A tryptophan on a surface loop marks the binding site of this target, a histidine phosphatase family protein. Around its broad aromatic ring lie a stretch of small and nonpolar loop residues, an aspartate and a group of basic side chains. The binder is a helical minibinder of 75 residues. All structures and binding effects described here are computed, and none has been measured.

Target sequence: MMARAGAGPLRRLVVLRHAKSAWPTGVPDHERPLAPRGRRDAPAAGRALAEADCLPDLALCSTAVRARQTWELAAEQWGTPPPVRLDERLYGADVPELLDAVREVPDQVRTLLLIGHNPGLEELVLELAGDGLDDALDEVRTKFPTSAVAILAWHGGSWQELAPGTALLTDVTVPRGKKH

Starting binder: QRRFSFFFNYLELNGSHGPLEIQNRFGDILLEIDSSGDAREAYRLLERFYRENRRYMDDSLYDASEEILYRLALQ

Modelled complex:
């Protein structure tokens, strides 16, 4: 019994928290780059999406350097990366601001990648998920660390229809890159 | 204070983010942890504070908490 299967195609919202950041002296927060660990983890997130057959048609990415670098390194793992939209609203966004941005996405997009910041990303995942596979909901409730990936699946004719409780949280992973 | 100077330097440049009350309490915890020699107790104290308050933290305070917890766990 599906909780009112949408009158539309399957869509996926992939939520990726930026990878681990550095704390260099004299650098404003918006300009903080990835740490060496984050530069290893971002490619691992990209590979995880490829392995899950969940490559995006479009990416929405915060303007923060750490988010842009996470995007760039993840997308390098793919043969033909999708277009990316850098959006200032995603920097430190709360749930309503994130939803506003997501709901503006063109309806031909089937898989959307959203790259941003906590606590907004963690709260968005929990707000949108009406249910989760396995322990996915409990994992997010416990923590949604840097480089964490959550995949939300839902049916709808338009991104404007995405609403609290309409999605299924199918996967939560925390990809990590190997040290040499 | 030297162990956590990265965060105090960050605040000096960027000012306060999020609720000032939470930021002040976080700073007090860091000073207490820095004076302590017990990494396990330090980890428990910060982990509890983080778990109880993370919904009120901005991204930077959230990020700093995770960085410090990570460093404490390595000890």
């Amino acid at each position: 019994m599906m909780a009112r299967a949408g009158a539309g195609p399957l869509r996926r919202l992939v939520v990726l928290r930026h990878a681990k950041s550095a704390w260099p002296t004299g650098v404003p927060d918006h300009e903080r780059p990835l740490a060496p660990r984050g530069r290893r983890d971002a490619p691992a997130a990209g590979r995880a999406l490829a392995e899950a057959d969940c490559l995006p048609d479009l990416a929405l990415c915060s303007t923060a350097v750490r988010a842009r670098q996470t995007w760039e390194l993840a997308a390098e793992q793919w043969g033909t990366p999708p277009p990316v939209r850098l959006d200032e609203r995603l920097y430190g966004a709360d749930v309503p601001e994130l939803l506003d941005a997501v709901r503006e996405v063109p309806d031909q997009v089937r898989t959307l990648l959203l790259i941003g910041h906590n606590p907004g990303l963690e709260e968005l995942v929990l707000e949108l998920a009406g249910d989760g596979l396995d322990d996915a909901l409990d994992e997010v409730r416990t923590k949604f660390p840097t480089s964490a990936v959550a995949i939300l699946a839902w049916h709808g004719g338009s991104w404007q229809e995405l609403a609290p409780g309409t999605a299924l949280l199918t996967d939560v992973t925390v990809p990590r890159g190997k040290k040499h | 204070q030297r162990r956590f100077s990265f965060f105090f330097n960050y605040l000096e440049l960027n000012g306060s983010h999020g609720p000032l009350e939470i930021q002040n309490r976080f700073g007090d915890i860091l000073l207490e942890i820095d004076s302590s020699g017990d990494a396990r107790e330090a980890y428990r104290l910060l982990e509890r504070f983080y778990r109880e308050n993370r919904r009120y933290m901005d991204d930077s305070l959230y990020d700093a908490s995770e960085e410090i917890l990570y460093r404490l766990a390595l000890q």

The binder's first helix lays F6 and Y10 against that tryptophan, target W23, while Y10, L13 and N14 follow the target from G26 to D29. The fourth helix presents D59, D63, E66 and E67 to target R66, R32, R17 and K20, respectively, and binder Y62 meets target N118 and P119. From the third helix, R54 reaches target E122. Each variant is compared with the baseline, the best design up to that point.

The predicted effect of D59→Q is a large improvement over the starting design. The aspartate forms a salt bridge with target R66 and hydrogen bonds to H18, H117 and the N118 backbone. The longer, neutral glutamine rests against target Y91, G92 and H117 and bonds to the backbone of G92 and N118. Binder D63 takes over the pairing with target R66, although it also sits near the like-charged target D29, and binder S60 loses its hydrogen bond to that aspartate. An amide able to reach the backbone seems to suit this niche better than a short acid. The variant becomes the baseline.

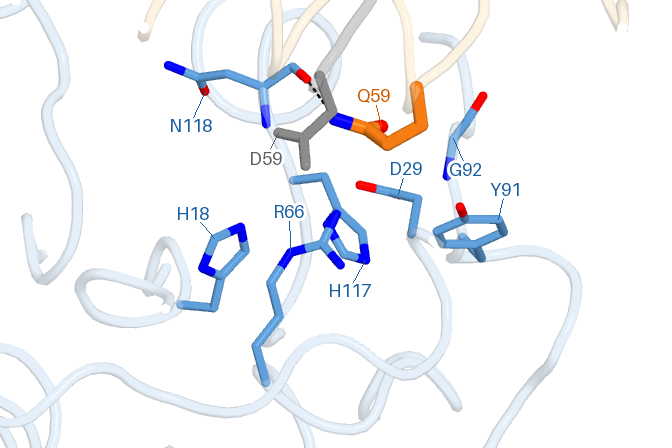
D59→Q near target R66, Y91, G92, H117 and N118, with the old side chain gray, the new one orange and target residues blue. In every panel, a dashed line is a polar contact in that particular model; only those that persist from model to model count as bonds in the text.

What F7→K does, in the prediction, is reduce binding sharply. In the baseline, binder F7 is one of the aromatic rings gathered around target W23. With lysine there, the binder cannot be placed reliably on the target. A flexible, charged chain is probably a poor substitute for a flat nonpolar face, and F7 stays.

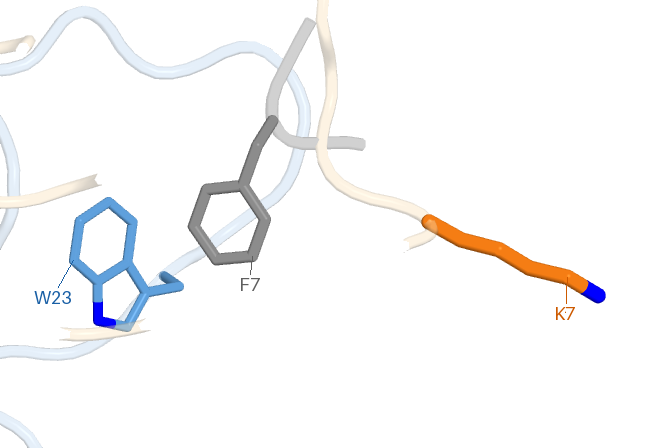
F7→K beside target W23, laid onto the baseline's pose.

Introduce E67→A and the result is a steep decline in predicted binding. Binder E67 both pairs with target K20 and lies against W23. Alanine has neither the charge for the first task nor the reach for the second, which may be why the modelled complex becomes uncertain. The glutamate is retained.

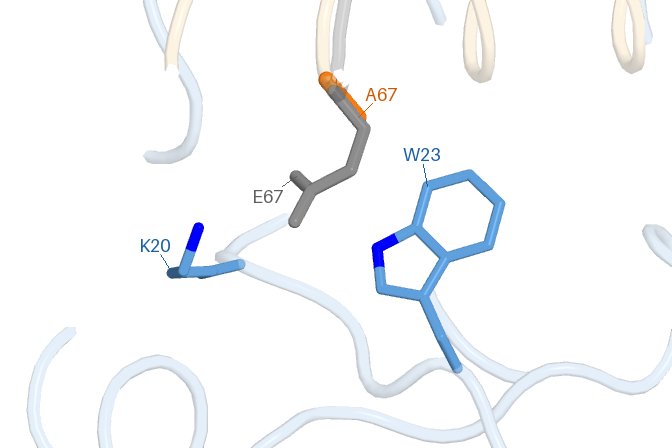
E67→A with target K20 and W23.

Y10→F + E66→R pushes predicted binding far downward. In the baseline, binder Y10 touches target W23 and hydrogen-bonds to D29, while binder E66 pairs with target R17. The edits remove the tyrosine hydroxyl and put a positive charge opposite an arginine. Either could hurt, and with no dependable arrangement to inspect, their shares are unknown. Neither is kept.

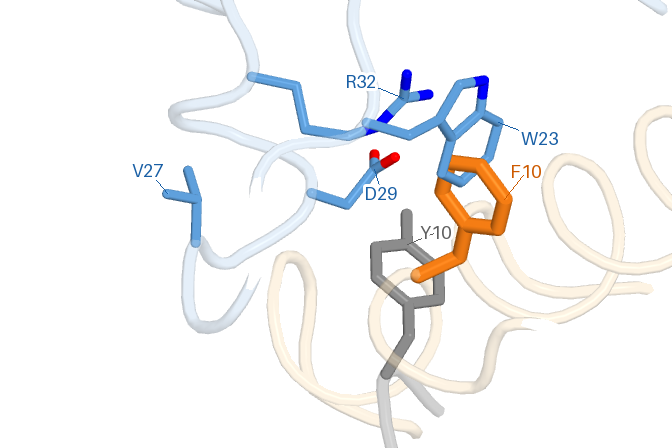
Y10→F near target W23, V27, D29 and R32, laid onto the baseline's pose.

Following R54→F, the modelled complex shows greatly impaired binding. The binder's arginine makes a salt bridge with target E122, and a phenyl ring offers that carboxylate neither a countercharge nor a hydrogen bond. The binder's position is no longer well defined, and the baseline stands.

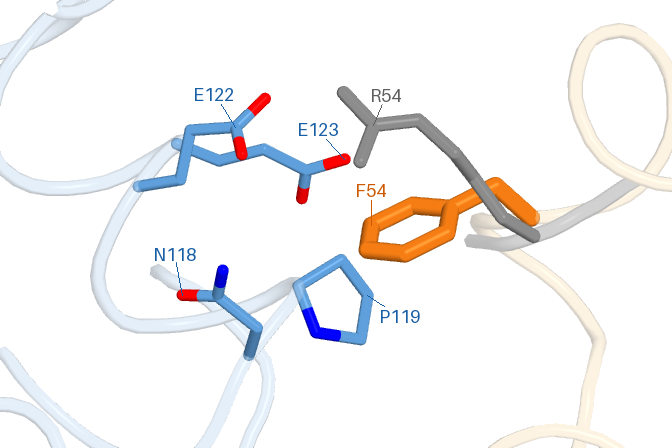
R54→F near target N118, P119, E122 and E123, laid onto the baseline's pose.

The L20→K + R55→I variant is predicted to be a stronger binder than the baseline. Binder position 20, in the second helix, makes no lasting contact with the target as leucine or as lysine. Position 55 rests against target E123 both before and after. The contacts therefore do not explain the gain, and this comparison cannot assign it to one edit. Both are carried forward.

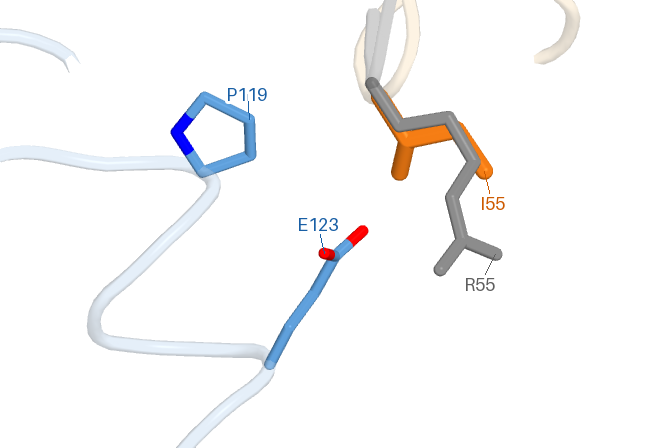
R55→I beside target P119 and E123.

For R54→V, the prediction is a large decline from the baseline. Valine cannot maintain the salt bridge to target E122, and again no trustworthy complex emerges. A large aromatic and a small branched side chain now give the same result, which suggests that the loss of arginine's polar, charged tip matters more than the size of its replacement. R54 remains.

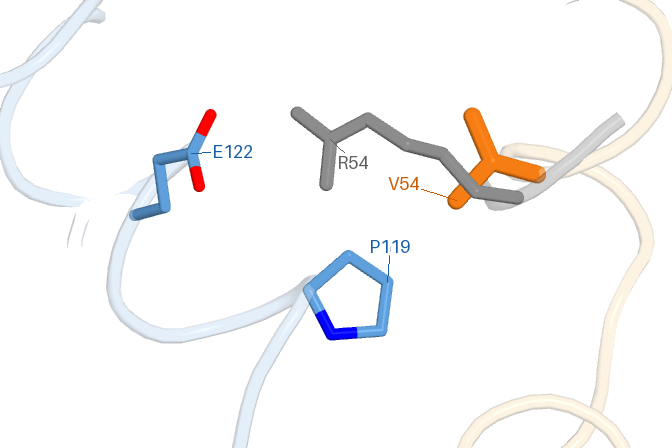
R54→V near target P119 and E122, laid onto the baseline's pose.

What R2→S does is boost predicted binding. The residue sits in the loop at the binder's N-terminus, where neither arginine nor serine holds a steady contact with the target. An effect on overall charge or on the start of the first helix is conceivable, but the interface supplies no explanation. S2 joins the baseline.

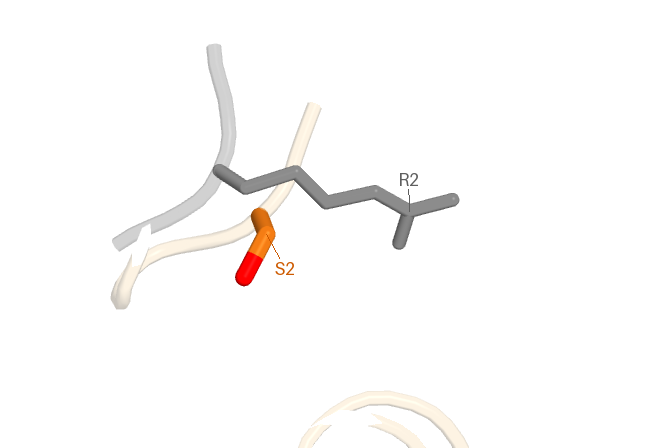
R2→S, with no target residue near enough to be drawn.

Introduce N14→E + S60→T and predicted binding falls a long way. Binder N14 lies against target P28 and D29 and bonds to the D29 backbone. Glutamate keeps that bond and the P28 contact but fits less closely against D29, which binder position 60 touches as either serine or threonine. The first helix also loses its contacts from F6 to target P24, F7 to W23 and L13 to P28. Added charge and bulk around D29 may be displacing the helix. The pair is discarded.

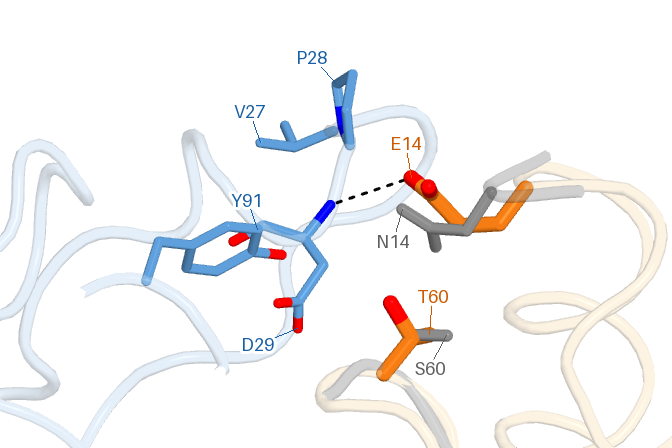
N14→E + S60→T among target V27, P28, D29 and Y91.

On its own, N14→E moves predicted binding downward. The glutamate preserves the contacts with target P28 and D29, including the backbone hydrogen bond, so the likely cost is a negative charge placed beside an aspartate. The decline is milder than in the preceding variant, implying that S60→T adds a penalty in that combination. The baseline keeps N14.

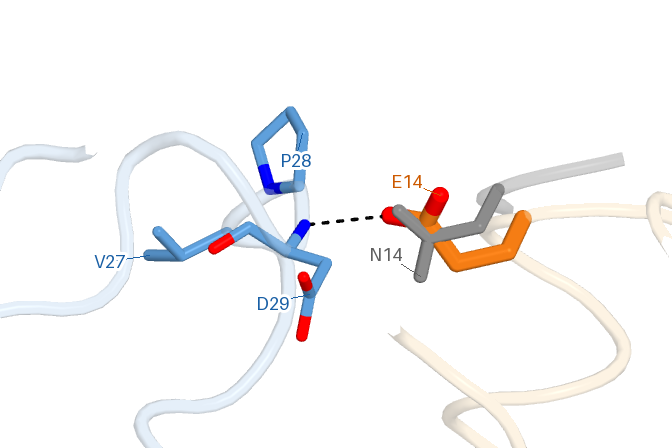
N14→E next to target V27, P28 and D29.

Following Y10→F + N14→E, the complex shows impaired binding in the prediction. Binder F10 still lies against target W23 and D29 but cannot hydrogen-bond to the aspartate, while E14 keeps the asparagine's contacts. Since N14→E alone gives a comparable decline, no clear extra cost can be attached to the missing hydroxyl. The baseline is unchanged.

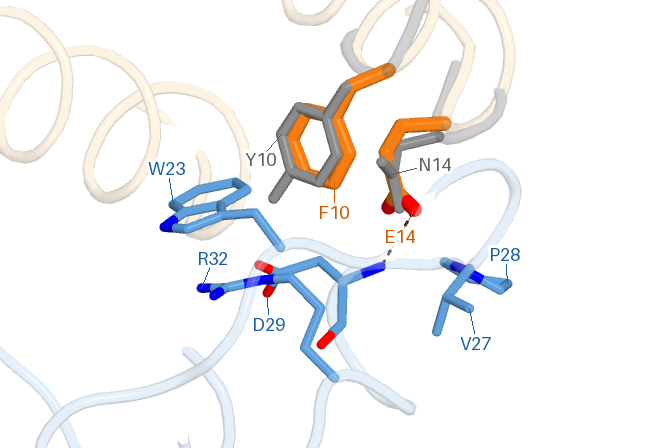
Y10→F + N14→E with target W23, V27, P28, D29 and R32.

The Y10→F + F26→L variant is expected to be a much weaker binder than the baseline. The hydrogen bond from binder position 10 to target D29 again disappears, and binder F6 and F7 lose contact with target P24 and W23, respectively. Binder position 26, in the second helix, has no steady contact with the target in either form. A smaller residue there might alter how the fold supports the first helix, but the two edits are not separated, and both are dropped.

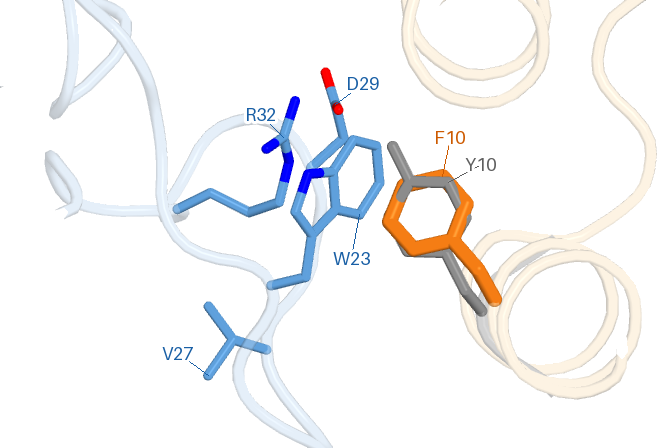
Y10→F with target W23, V27, D29 and R32.

The computed effect of E66→N is a large decline from the baseline. Asparagine is shorter than glutamate and uncharged, so it cannot reproduce the salt bridge with target R17, and the binder's placement becomes doubtful. Together with the earlier variant carrying arginine here, this points to a need for an acid at binder position 66. E66 is kept.

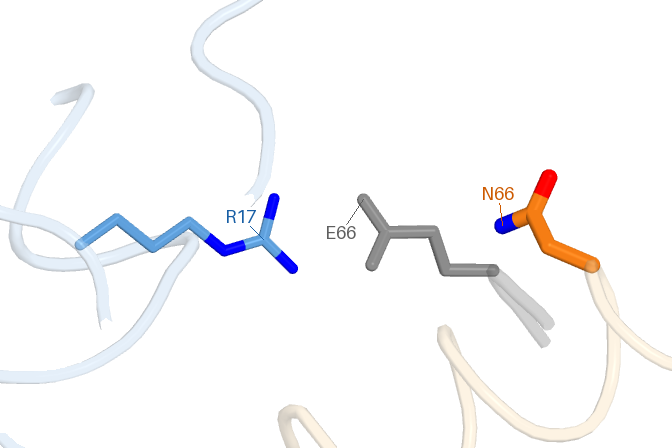
E66→N opposite target R17, laid onto the baseline's pose.

What F6→R does is lower predicted binding. The binder's phenylalanine covers target W23 and P24, whereas arginine only grazes the tryptophan. Arginine can stack on aromatic rings, but here it apparently cannot replace a nonpolar face fitted against both an indole and a proline. The edit is set aside.

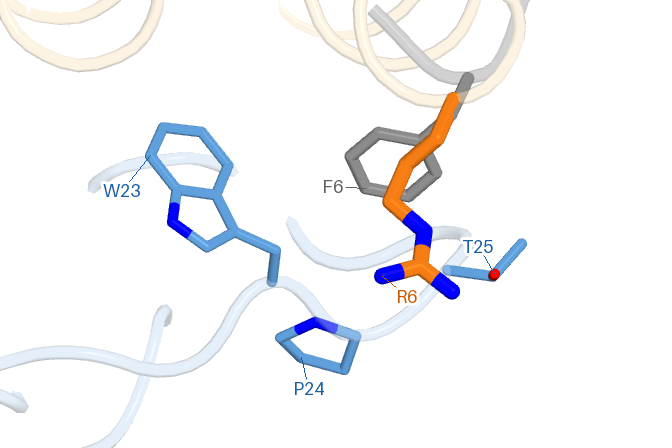
F6→R beside target W23, P24 and T25.

Introduce I55→R and there is essentially no shift in predicted binding. Binder I55 only brushes target P119 and E123, and the restored arginine forms a salt bridge with E123. An ion pair at the rim may gain little over leaving both charges in water. This reversal also suggests that the earlier gain from L20→K + R55→I owes more to the lysine. The baseline keeps I55.

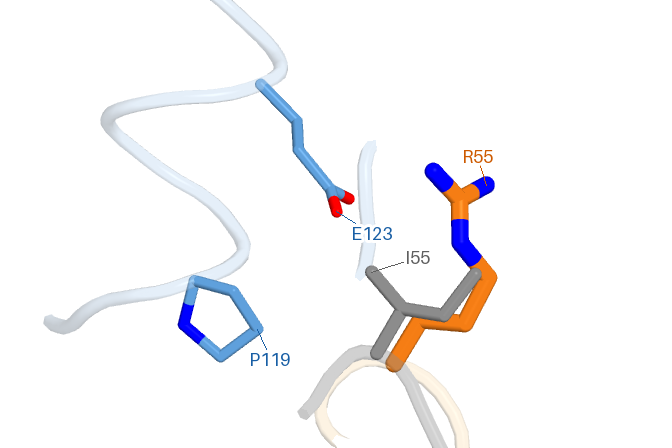
I55→R near target P119 and E123.

N14→E + Y70→D pushes predicted binding downward. Binder Y70 makes only glancing contact with target K20 and R37, and the aspartate finds a salt bridge with target K143 instead. E14 retains its backbone bond but loses close contact with target D29, while binder F6, F7 and L13 each give up a contact with the target loop. The new ion pair evidently does not rescue a design carrying N14→E, and neither edit is adopted.

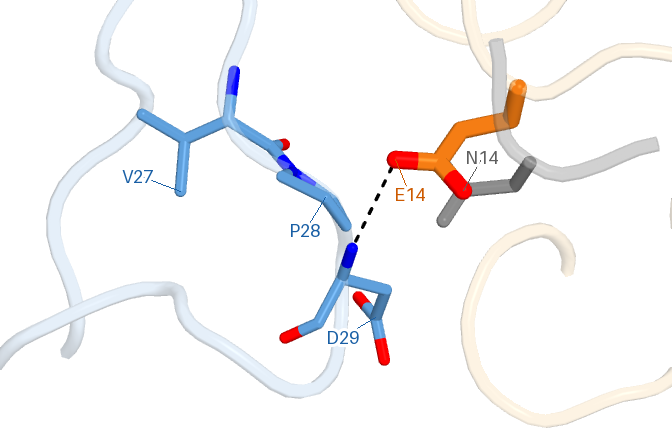
N14→E with target V27, P28 and D29.

Following I55→V + E67→D, the modelled complex shows severely impaired binding. Binder V55 loses the isoleucine's faint contact with the target. D67 still pairs with target K20, but hydrogen-bonds to W23 where glutamate lies against it. Meanwhile binder Y10 trades its bond to the target D29 side chain for backbone bonds, and binder L13 leaves target G26 and V27. The shortened acid is the likelier cause, given the tolerance seen at position 55, though it is not tested alone. The baseline holds.

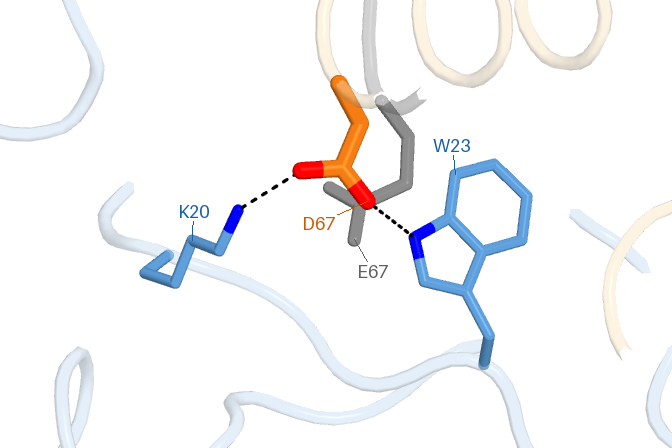
E67→D with target K20 and W23.

The best design overall carries R2→S + L20→K + R55→I + D59→Q. It is predicted to bind far better than the starting design, with a confidently modelled interface.

Final binder: QSRFSFFFNYLELNGSHGPKEIQNRFGDILLEIDSSGDAREAYRLLERFYRENRIYMDQSLYDASEEILYRLALQ

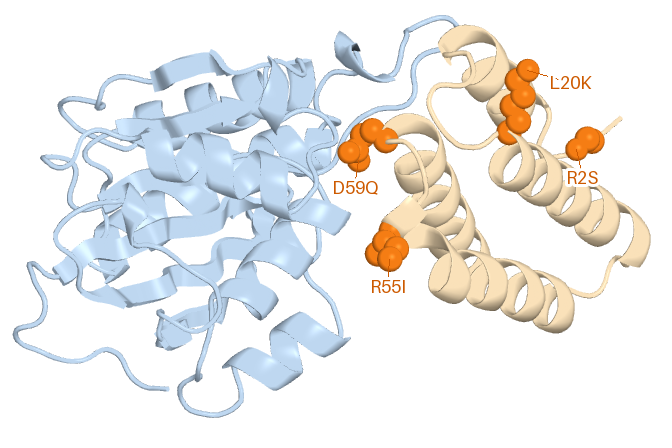
The whole final complex, with the target pale blue, the binder pale orange and side chains that differ from the start as orange spheres.

The predictions favor a binder that surrounds target W23 with aromatic rings, at positions 6, 7 and 10, and follows the adjoining loop with a nonpolar L13 and a neutral N14. At binder position 59 they favor glutamine over aspartate, reaching toward target Y91, G92, H117 and the N118 backbone, with binder Y62 alongside on target N118 and P119. Complementary charges complete the interface: binder R54 with target E122, binder E66 with target R17, binder E67 with target K20, and binder D63, which is never varied, with target R32 and R66.

The same predictions disfavor positive charges at binder positions 6 and 7, an acid at 14, and neutral replacements at 54, 66 or 67. Losing the Y10 hydroxyl, enlarging S60 and shortening E67 to aspartate also look risky, on the weaker evidence of combined edits. Additional salt bridges at the rim bring no evident predicted benefit, whereas changes away from the target can help for reasons the contacts do not reveal.